User: My target is a nuclear transport factor 2 family protein from Lactococcus: MEDAKKIIILYKDLNDWMVSKQTARLGRLFTEEAYLKHMTGYIQPITEWLEQIDSGEIKYFESTEENVKVLEINNHSAKLLGKNQVKAQVWGSMWSGGLQQIYHFVKINDVWRITGSEASSY
My starting design is a 93-residue minibinder: MSKEERRRAMREFVKKLKEEIGPAIPSREEAMFIMFMRSLDPEQRERQLEYAKALKNSDPEKFRELMKSMENKSFEEFMRELEEEAERVRREQ

Computed backbone of the complex, before any changes:
Amino acid sequence: MEDAKKIIILYKDLNDWMVSKQTARLGRLFTEEAYLKHMTGYIQPITEWLEQIDSGEIKYFESTEENVKVLEINNHSAKLLGKNQVKAQVWGSMWSGGLQQIYHFVKINDVWRITGSEASSY
Amino acid sequence: MSKEERRRAMREFVKKLKEEIGPAIPSREEAMFIMFMRSLDPEQRERQLEYAKALKNSDPEKFRELMKSMENKSFEEFMRELEEEAERVRREQ
């Protein structure tokens, strides 16, 4: 399978597993030091994010893909732009809207892993 | 502070926010405000909540305008503006 197709599939799995609360599977997609930069500018460690999904402090109800594009890719790193319409609840408060994410990937031992992301609304 | 202690403190903060600010704003803005506040330590976010309460009570039109603007601002810009407006209304009392 081409590397570009692999990271697109990984992005789709990421969104599916956010909605289905598959936190063990989510955790395996990321490097140990990975971060999520939320649209507010908050930079969150992956372990904290996963715990908040497990506890229900963050809930993803829907994530509908509008566009996915591989921006850069080579033998060892990649960058992907994803645009999804998201319905979520943060600490009991509902948020919905377009969520644009830039995902950064590295290839380690022939396995693509996410090193971080930057989110914005669209 | 332990991870569990931080989560408990955040839960208590969110409860207070929902009671004191929540009725005045839509849930989308409430969620955005919570997202901004979770990056602050407890003392800082309590201060920001007090600023929001002061502005809400003294100049509700400006409060609504500022809260609505959150998705177009950096975290730092929003916090600065909230503090400035809260201090303005305090001086006018």
Where do they meet?

Expert: The binder's first two helices lie against the target's V90 to S96 stretch, which includes a loop carrying W91, and the neighbouring H38 to Y42 segment. Helix 1 also reaches the target's acidic E51 and E57. All structures and binding outcomes here are predictions, with no experimental measurements behind them. Each variant is compared with the parent sequence, meaning the best design so far.

User: Does the R38M variant enhance binding to the target?

Expert: Yes, it is predicted to enhance binding. In binder helix 2, R38 hydrogen-bonds to target H38 and rests against Y42. Methionine gives up the hydrogen bond but keeps Y42, while binder M35 gains contact with target H38 and binder M32 loses target W95. An uncharged, hydrophobic side chain may suit this aromatic surface better. R38M enters the parent sequence.

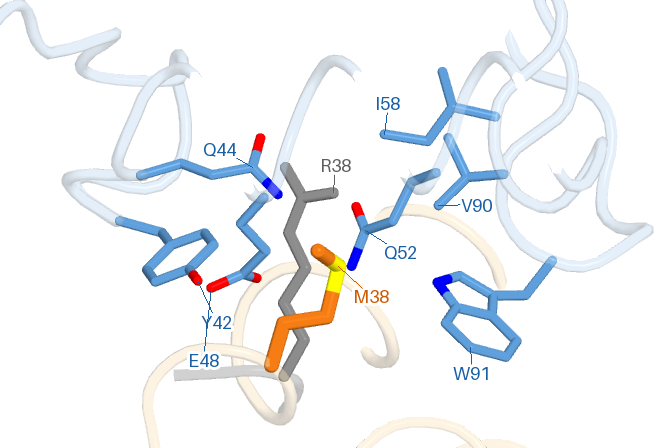
R38M, with the old side chain gray, the new one orange, and target residues including Y42, V90 and W91 blue. These views use one predicted model apiece and draw its polar contacts as dashes; the description keeps to bonds found in a majority of the models.

User: Is M32S likely to strengthen binding?

Expert: No, it is probably neutral, by the prediction. In the parent sequence, this helix 2 methionine only grazes target M39, T40 and W95, so serine has little to lose. Binder S27 and A31 gain packing while F36 loses target T40, and these shifts may balance out. M32 stays.

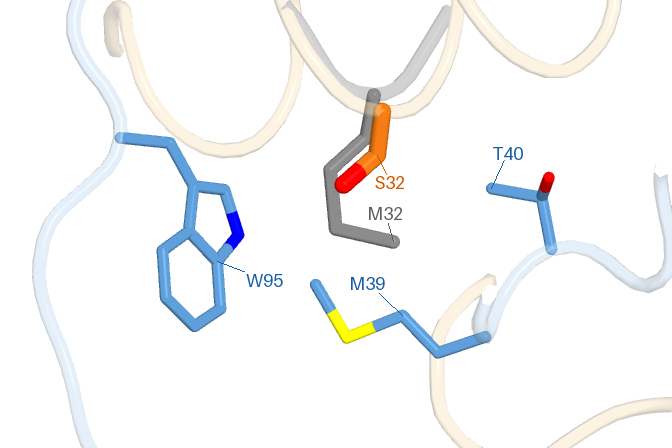
M32S beside target M39, T40 and W95.

User: Estimate whether K3A+E30L improves, impairs or maintains binding.

Expert: It likely maintains binding, as modelled. Alanine in helix 1 loses K3's salt bridge to target E51. Leucine in helix 2 still touches target S93 but cannot make E30's hydrogen bond, and binder K18 loses its bond to S93 too. New packing by binder S27, A31 and M32 may compensate. Neither swap is kept.

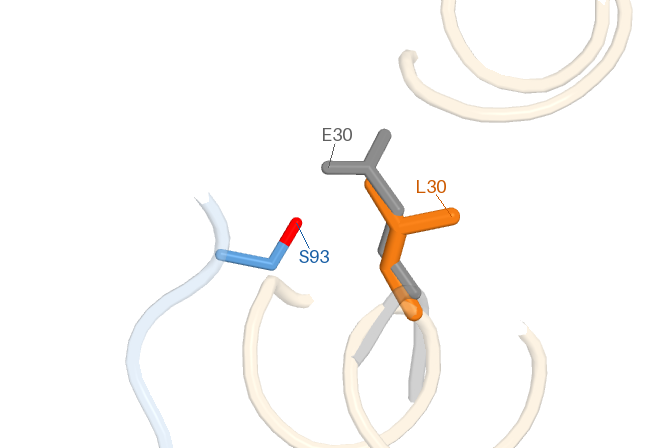
E30L beside target S93.

User: Is K3S+M10F expected to increase affinity for the target?

Expert: Yes, an increase is expected. Both swaps sit in helix 1. Serine replaces the salt bridge to target E51 with a hydrogen bond, and phenylalanine takes over methionine's contact with target W91. Binder K18 also settles against target G92, and binder M38 against W91. An aromatic ring is a plausible partner for tryptophan, but the swaps come together, so neither can take the credit alone. Both join the parent sequence.

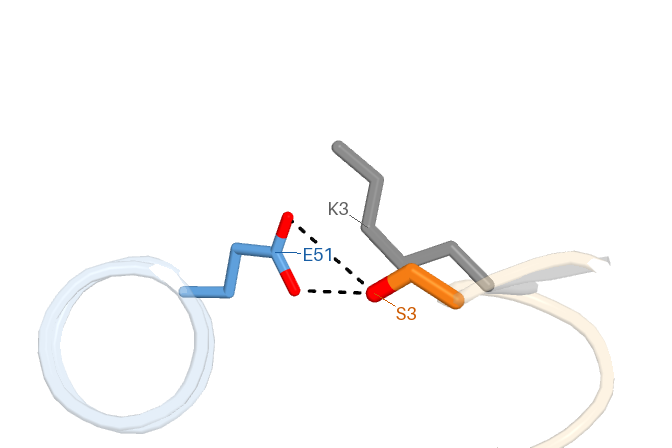
K3S beside target E51.

User: Say whether K18P+I34T raises binding.

Expert: It doesn't; predicted binding falls sharply. Binder K18, in helix 1, hydrogen-bonds to target S93 and the W91 backbone, while I34, in helix 2, lies against W91. The variant cannot be placed reliably on the target, so its contacts are unknown. Proline may distort the helix as well as removing lysine's amino group, and threonine offers less hydrophobic surface than isoleucine. Either could be responsible, and both are dropped.

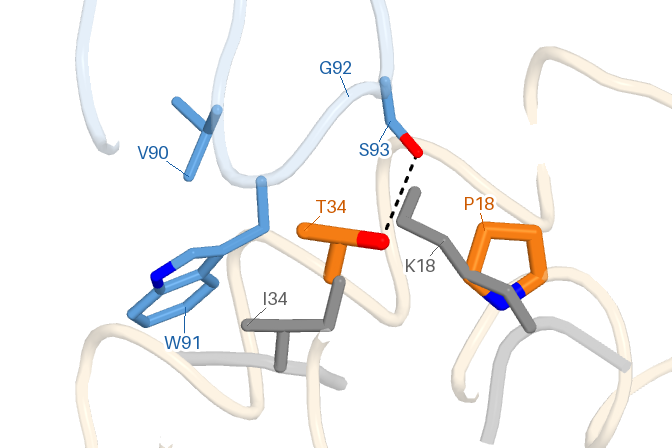
K18P+I34T around target V90, W91, G92 and S93.

User: I only have budget for variants that improve binding. Does S39E qualify?

Expert: It doesn't; computed binding goes down. Serine and glutamate at this helix 2 position both touch target Y42. Target W91 loses its contact with binder M38 and gains one with binder R7. The cost may come from putting a larger, charged group beside Y42 with no salt bridge to offset it. The binder keeps S39.

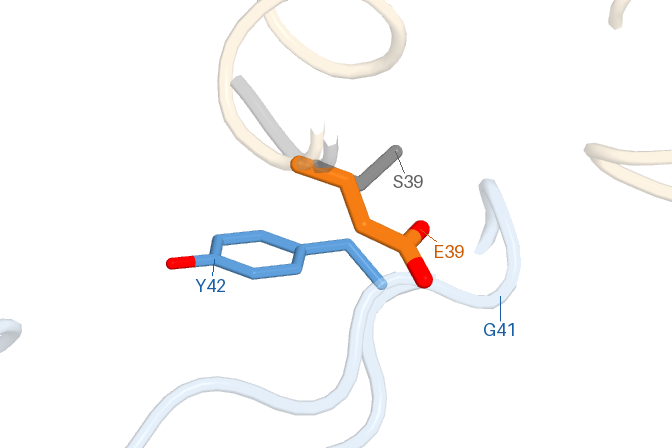
S39E beside target G41 and Y42.

User: Does the F75P variant enhance binding?

Expert: Yes, it enhances binding in the prediction. F75, in binder helix 5, only brushes target T40, whereas proline fits against target G41. Binder M32 regains target W95, and binder E71 forms a hydrogen bond to target S121. Proline often disrupts helices, but here its compact ring may allow a closer approach to glycine, which has no side chain in the way. F75P is carried forward.

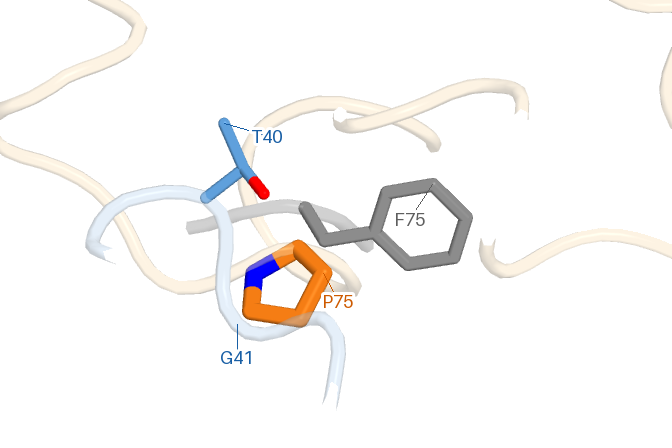
F75P beside target T40 and G41.

User: Is K18S likely to strengthen binding?

Expert: No, it is predicted to weaken it greatly. In the parent sequence, K18 reaches from helix 1 to hydrogen-bond with target S93 and the backbone of W91 and G92. Serine makes no lasting contact with the target, and binder S27 loses its packing against target M94. This single swap shows that the lysine matters in its own right, probably because its length carries a hydrogen-bond donor to the loop. K18 stays.

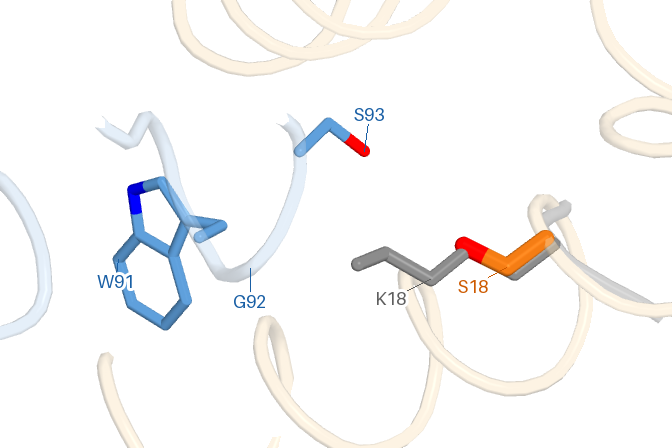
K18S with target W91, G92 and S93.

User: Estimate whether M38R improves, impairs or maintains binding.

Expert: It likely impairs binding, as computed. The restored arginine keeps target Y42 and even forms a salt bridge with target E48, but it loses methionine's contact with W91. Along helix 2, binder A31, M32 and M35 lose target V90, W95 and T40, respectively. The charge pair apparently cannot repay the lost packing, which agrees with the earlier preference for methionine. M38 stays.

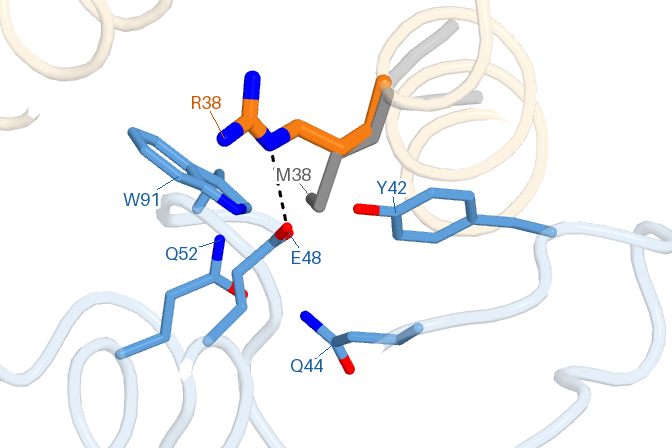
M38R among target Y42, E48 and W91.

User: Is M38R+E71S expected to increase affinity?

Expert: No; a large decrease is expected. Arginine again trades target W91 for a salt bridge with E48, and packing by binder R11, A31 and M35 suffers. In a binder loop, serine loses E71's hydrogen bond to target S121 and only skims the surface. The drop exceeds that of M38R alone, suggesting that glutamate's reach is useful, at least in this background. The parent sequence is unchanged.

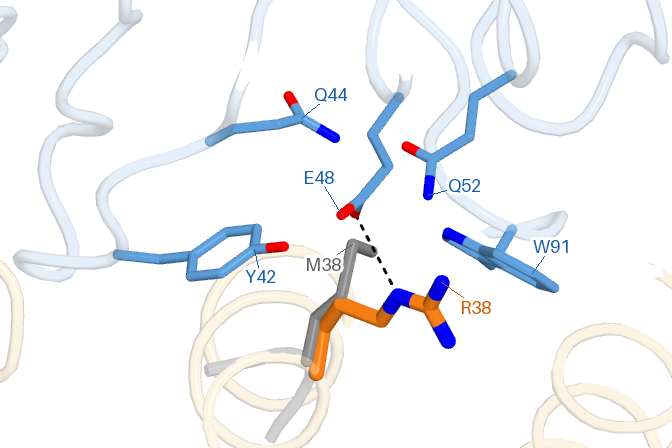
The M38R swap of this pair, with target Y42, E48 and W91.

User: Say whether R11K raises binding.

Expert: It doesn't; modelled binding is flat. R11, in binder helix 1, lies against target W91 and forms a salt bridge with E57. Lysine keeps the tryptophan contact but loses the bridge. Both have long hydrocarbon stems, so covering W91 may matter more here than pairing charges. R11 is retained.

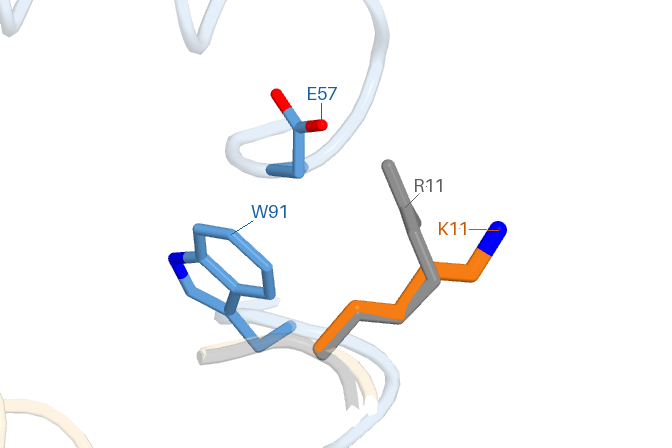
R11K with target E57 and W91.

User: My budget covers only improvements in binding. Does A31D+I34M qualify?

Expert: It doesn't; predicted binding drops steeply. In helix 2, binder A31 nestles among target V90, S93 and W95, and I34 touches W91. No dependable bound arrangement emerges for the variant, so any explanation rests on the parent sequence. Aspartate may force a charge into a tight, largely hydrophobic space, though methionine could also fit W91 less well. Neither swap is adopted.

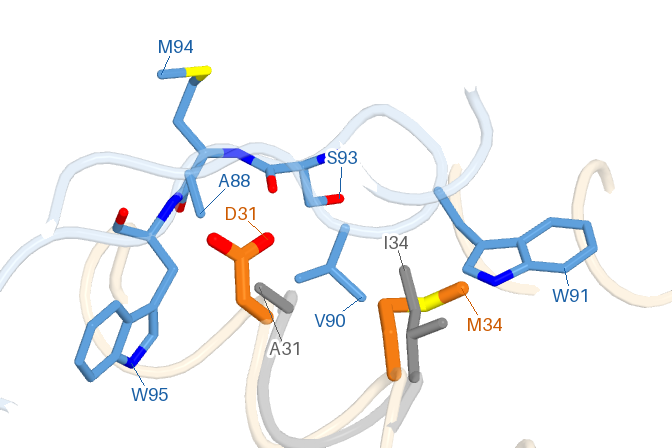
A31D+I34M laid onto the parent sequence's pose, with target V90, W91, S93 and W95.

User: Does the R28S variant enhance binding?

Expert: No, predicted binding is essentially unaltered. R28, in binder helix 2, makes a backbone-to-backbone hydrogen bond with target M94, leans on W95 and bonds to the S96 backbone. Serine keeps only the M94 bond, and binder R7, S27 and A31 also shed contacts. The contacts don't explain why this costs so little, although the surviving backbone bond needs no particular side chain. R28 stays.

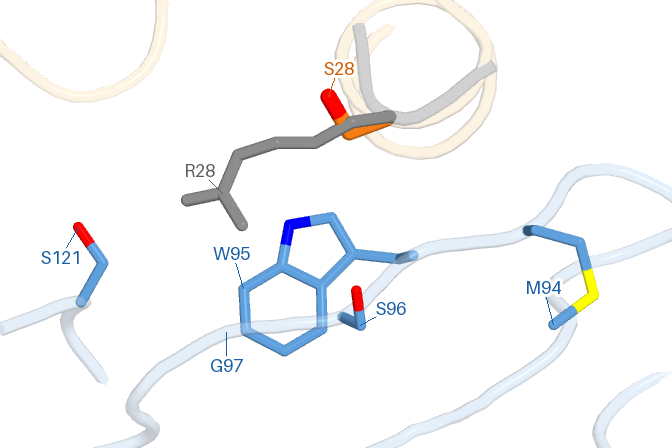
R28S beside target M94, W95 and S96.

User: Is M32K likely to strengthen binding?

Expert: No, the prediction is that it weakens it. Binder M32 now rests against target M39, T40 and W95. Lysine keeps M39 and T40 but loses W95, and binder S27 and R28 lose their hydrogen bonds to the target M94 backbone. Since serine is tolerated here in an earlier parent sequence, the trouble may be lysine's long, charged side chain unsettling the start of helix 2, more than the absence of methionine. The swap is dropped.

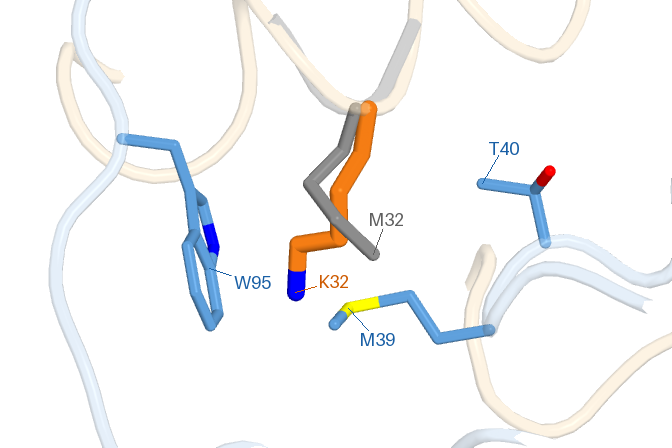
M32K beside target M39, T40 and W95.

User: Estimate whether F10L improves, impairs or maintains binding.

Expert: It likely maintains computed binding. Leucine in helix 1 covers target W91 as phenylalanine does. Binder R6 gains a hydrogen bond to target Y42 and a salt bridge with E48, while binder R7 loses its bridge to target E57. An aromatic ring therefore seems optional at position 10, although the R6 contacts could mask a loss. F10 remains.

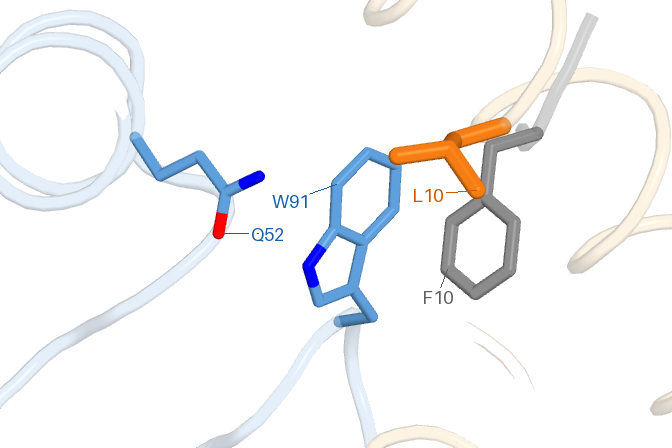
F10L with target Q52 and W91.

User: Is R7K expected to increase affinity?

Expert: No; no real change is expected. R7, in binder helix 1, forms salt bridges with target E51 and E57, and lysine gives these up to lie against W91. The new packing may compensate, or the bridges may be worth little because water competes for the charges. R7 stays.

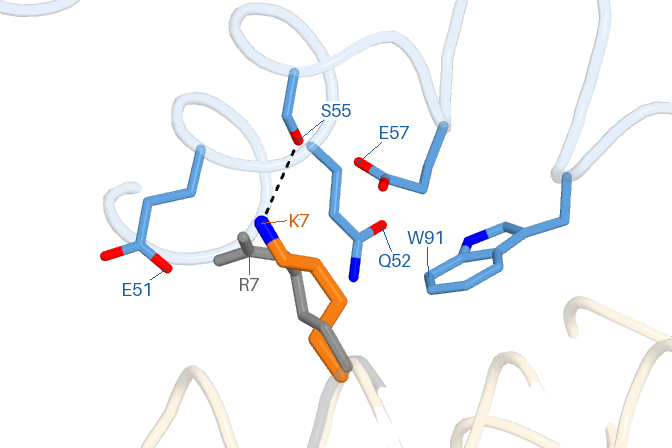
R7K with target E51, E57 and W91.

User: Which design comes out best overall?

Expert: The design carrying K3S+M10F+R38M+F75P, which is predicted to bind far better than the start and has a confidently modelled interface. Its sequence is: MSSEERRRAFREFVKKLKEEIGPAIPSREEAMFIMFMMSLDPEQRERQLEYAKALKNSDPEKFRELMKSMENKSPEEFMRELEEEAERVRREQ

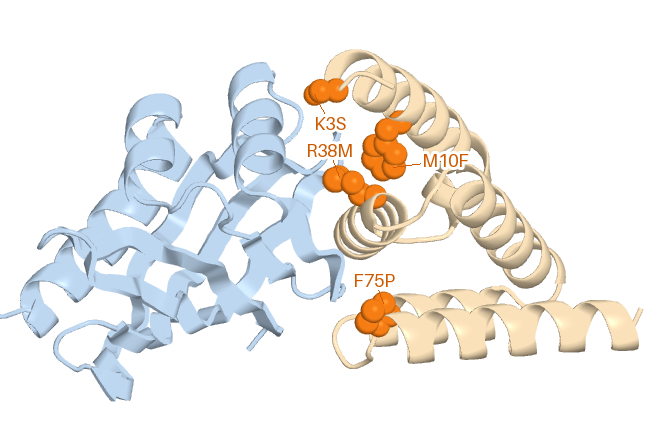
The final complex, with the target pale blue, the binder pale orange, and the side chains changed by K3S+M10F+R38M+F75P as orange spheres.

User: What does this target want from a binder?

Expert: The predictions favor hydrophobic cover around target W91, supplied by binder F10, V14, I34, M38 and R11's long side chain, with lysine at binder position 18 hydrogen-bonding to the same loop. Along helix 2, they favor methionine over arginine at 38 and serine over glutamate at 39, both facing target Y42. Small A31 fits among target V90, S93 and W95, while binder M32, M35 and F36 cover the area around target T40. At the edges, the favored design holds the target M94 backbone through S27 and R28, reaches target S121 with E71, and sets a compact proline at 75 against target G41.

They argue against shortening binder K18, adding charge at 32, 38 or 39, and probably placing a larger, charged residue at 31, though that swap appears only in a pair. Lysine at 7 or 11, leucine at 10 and serine at 28 are each tolerated. Overall, predicted binding seems to depend more on close packing and K18's hold on the loop than on salt bridges.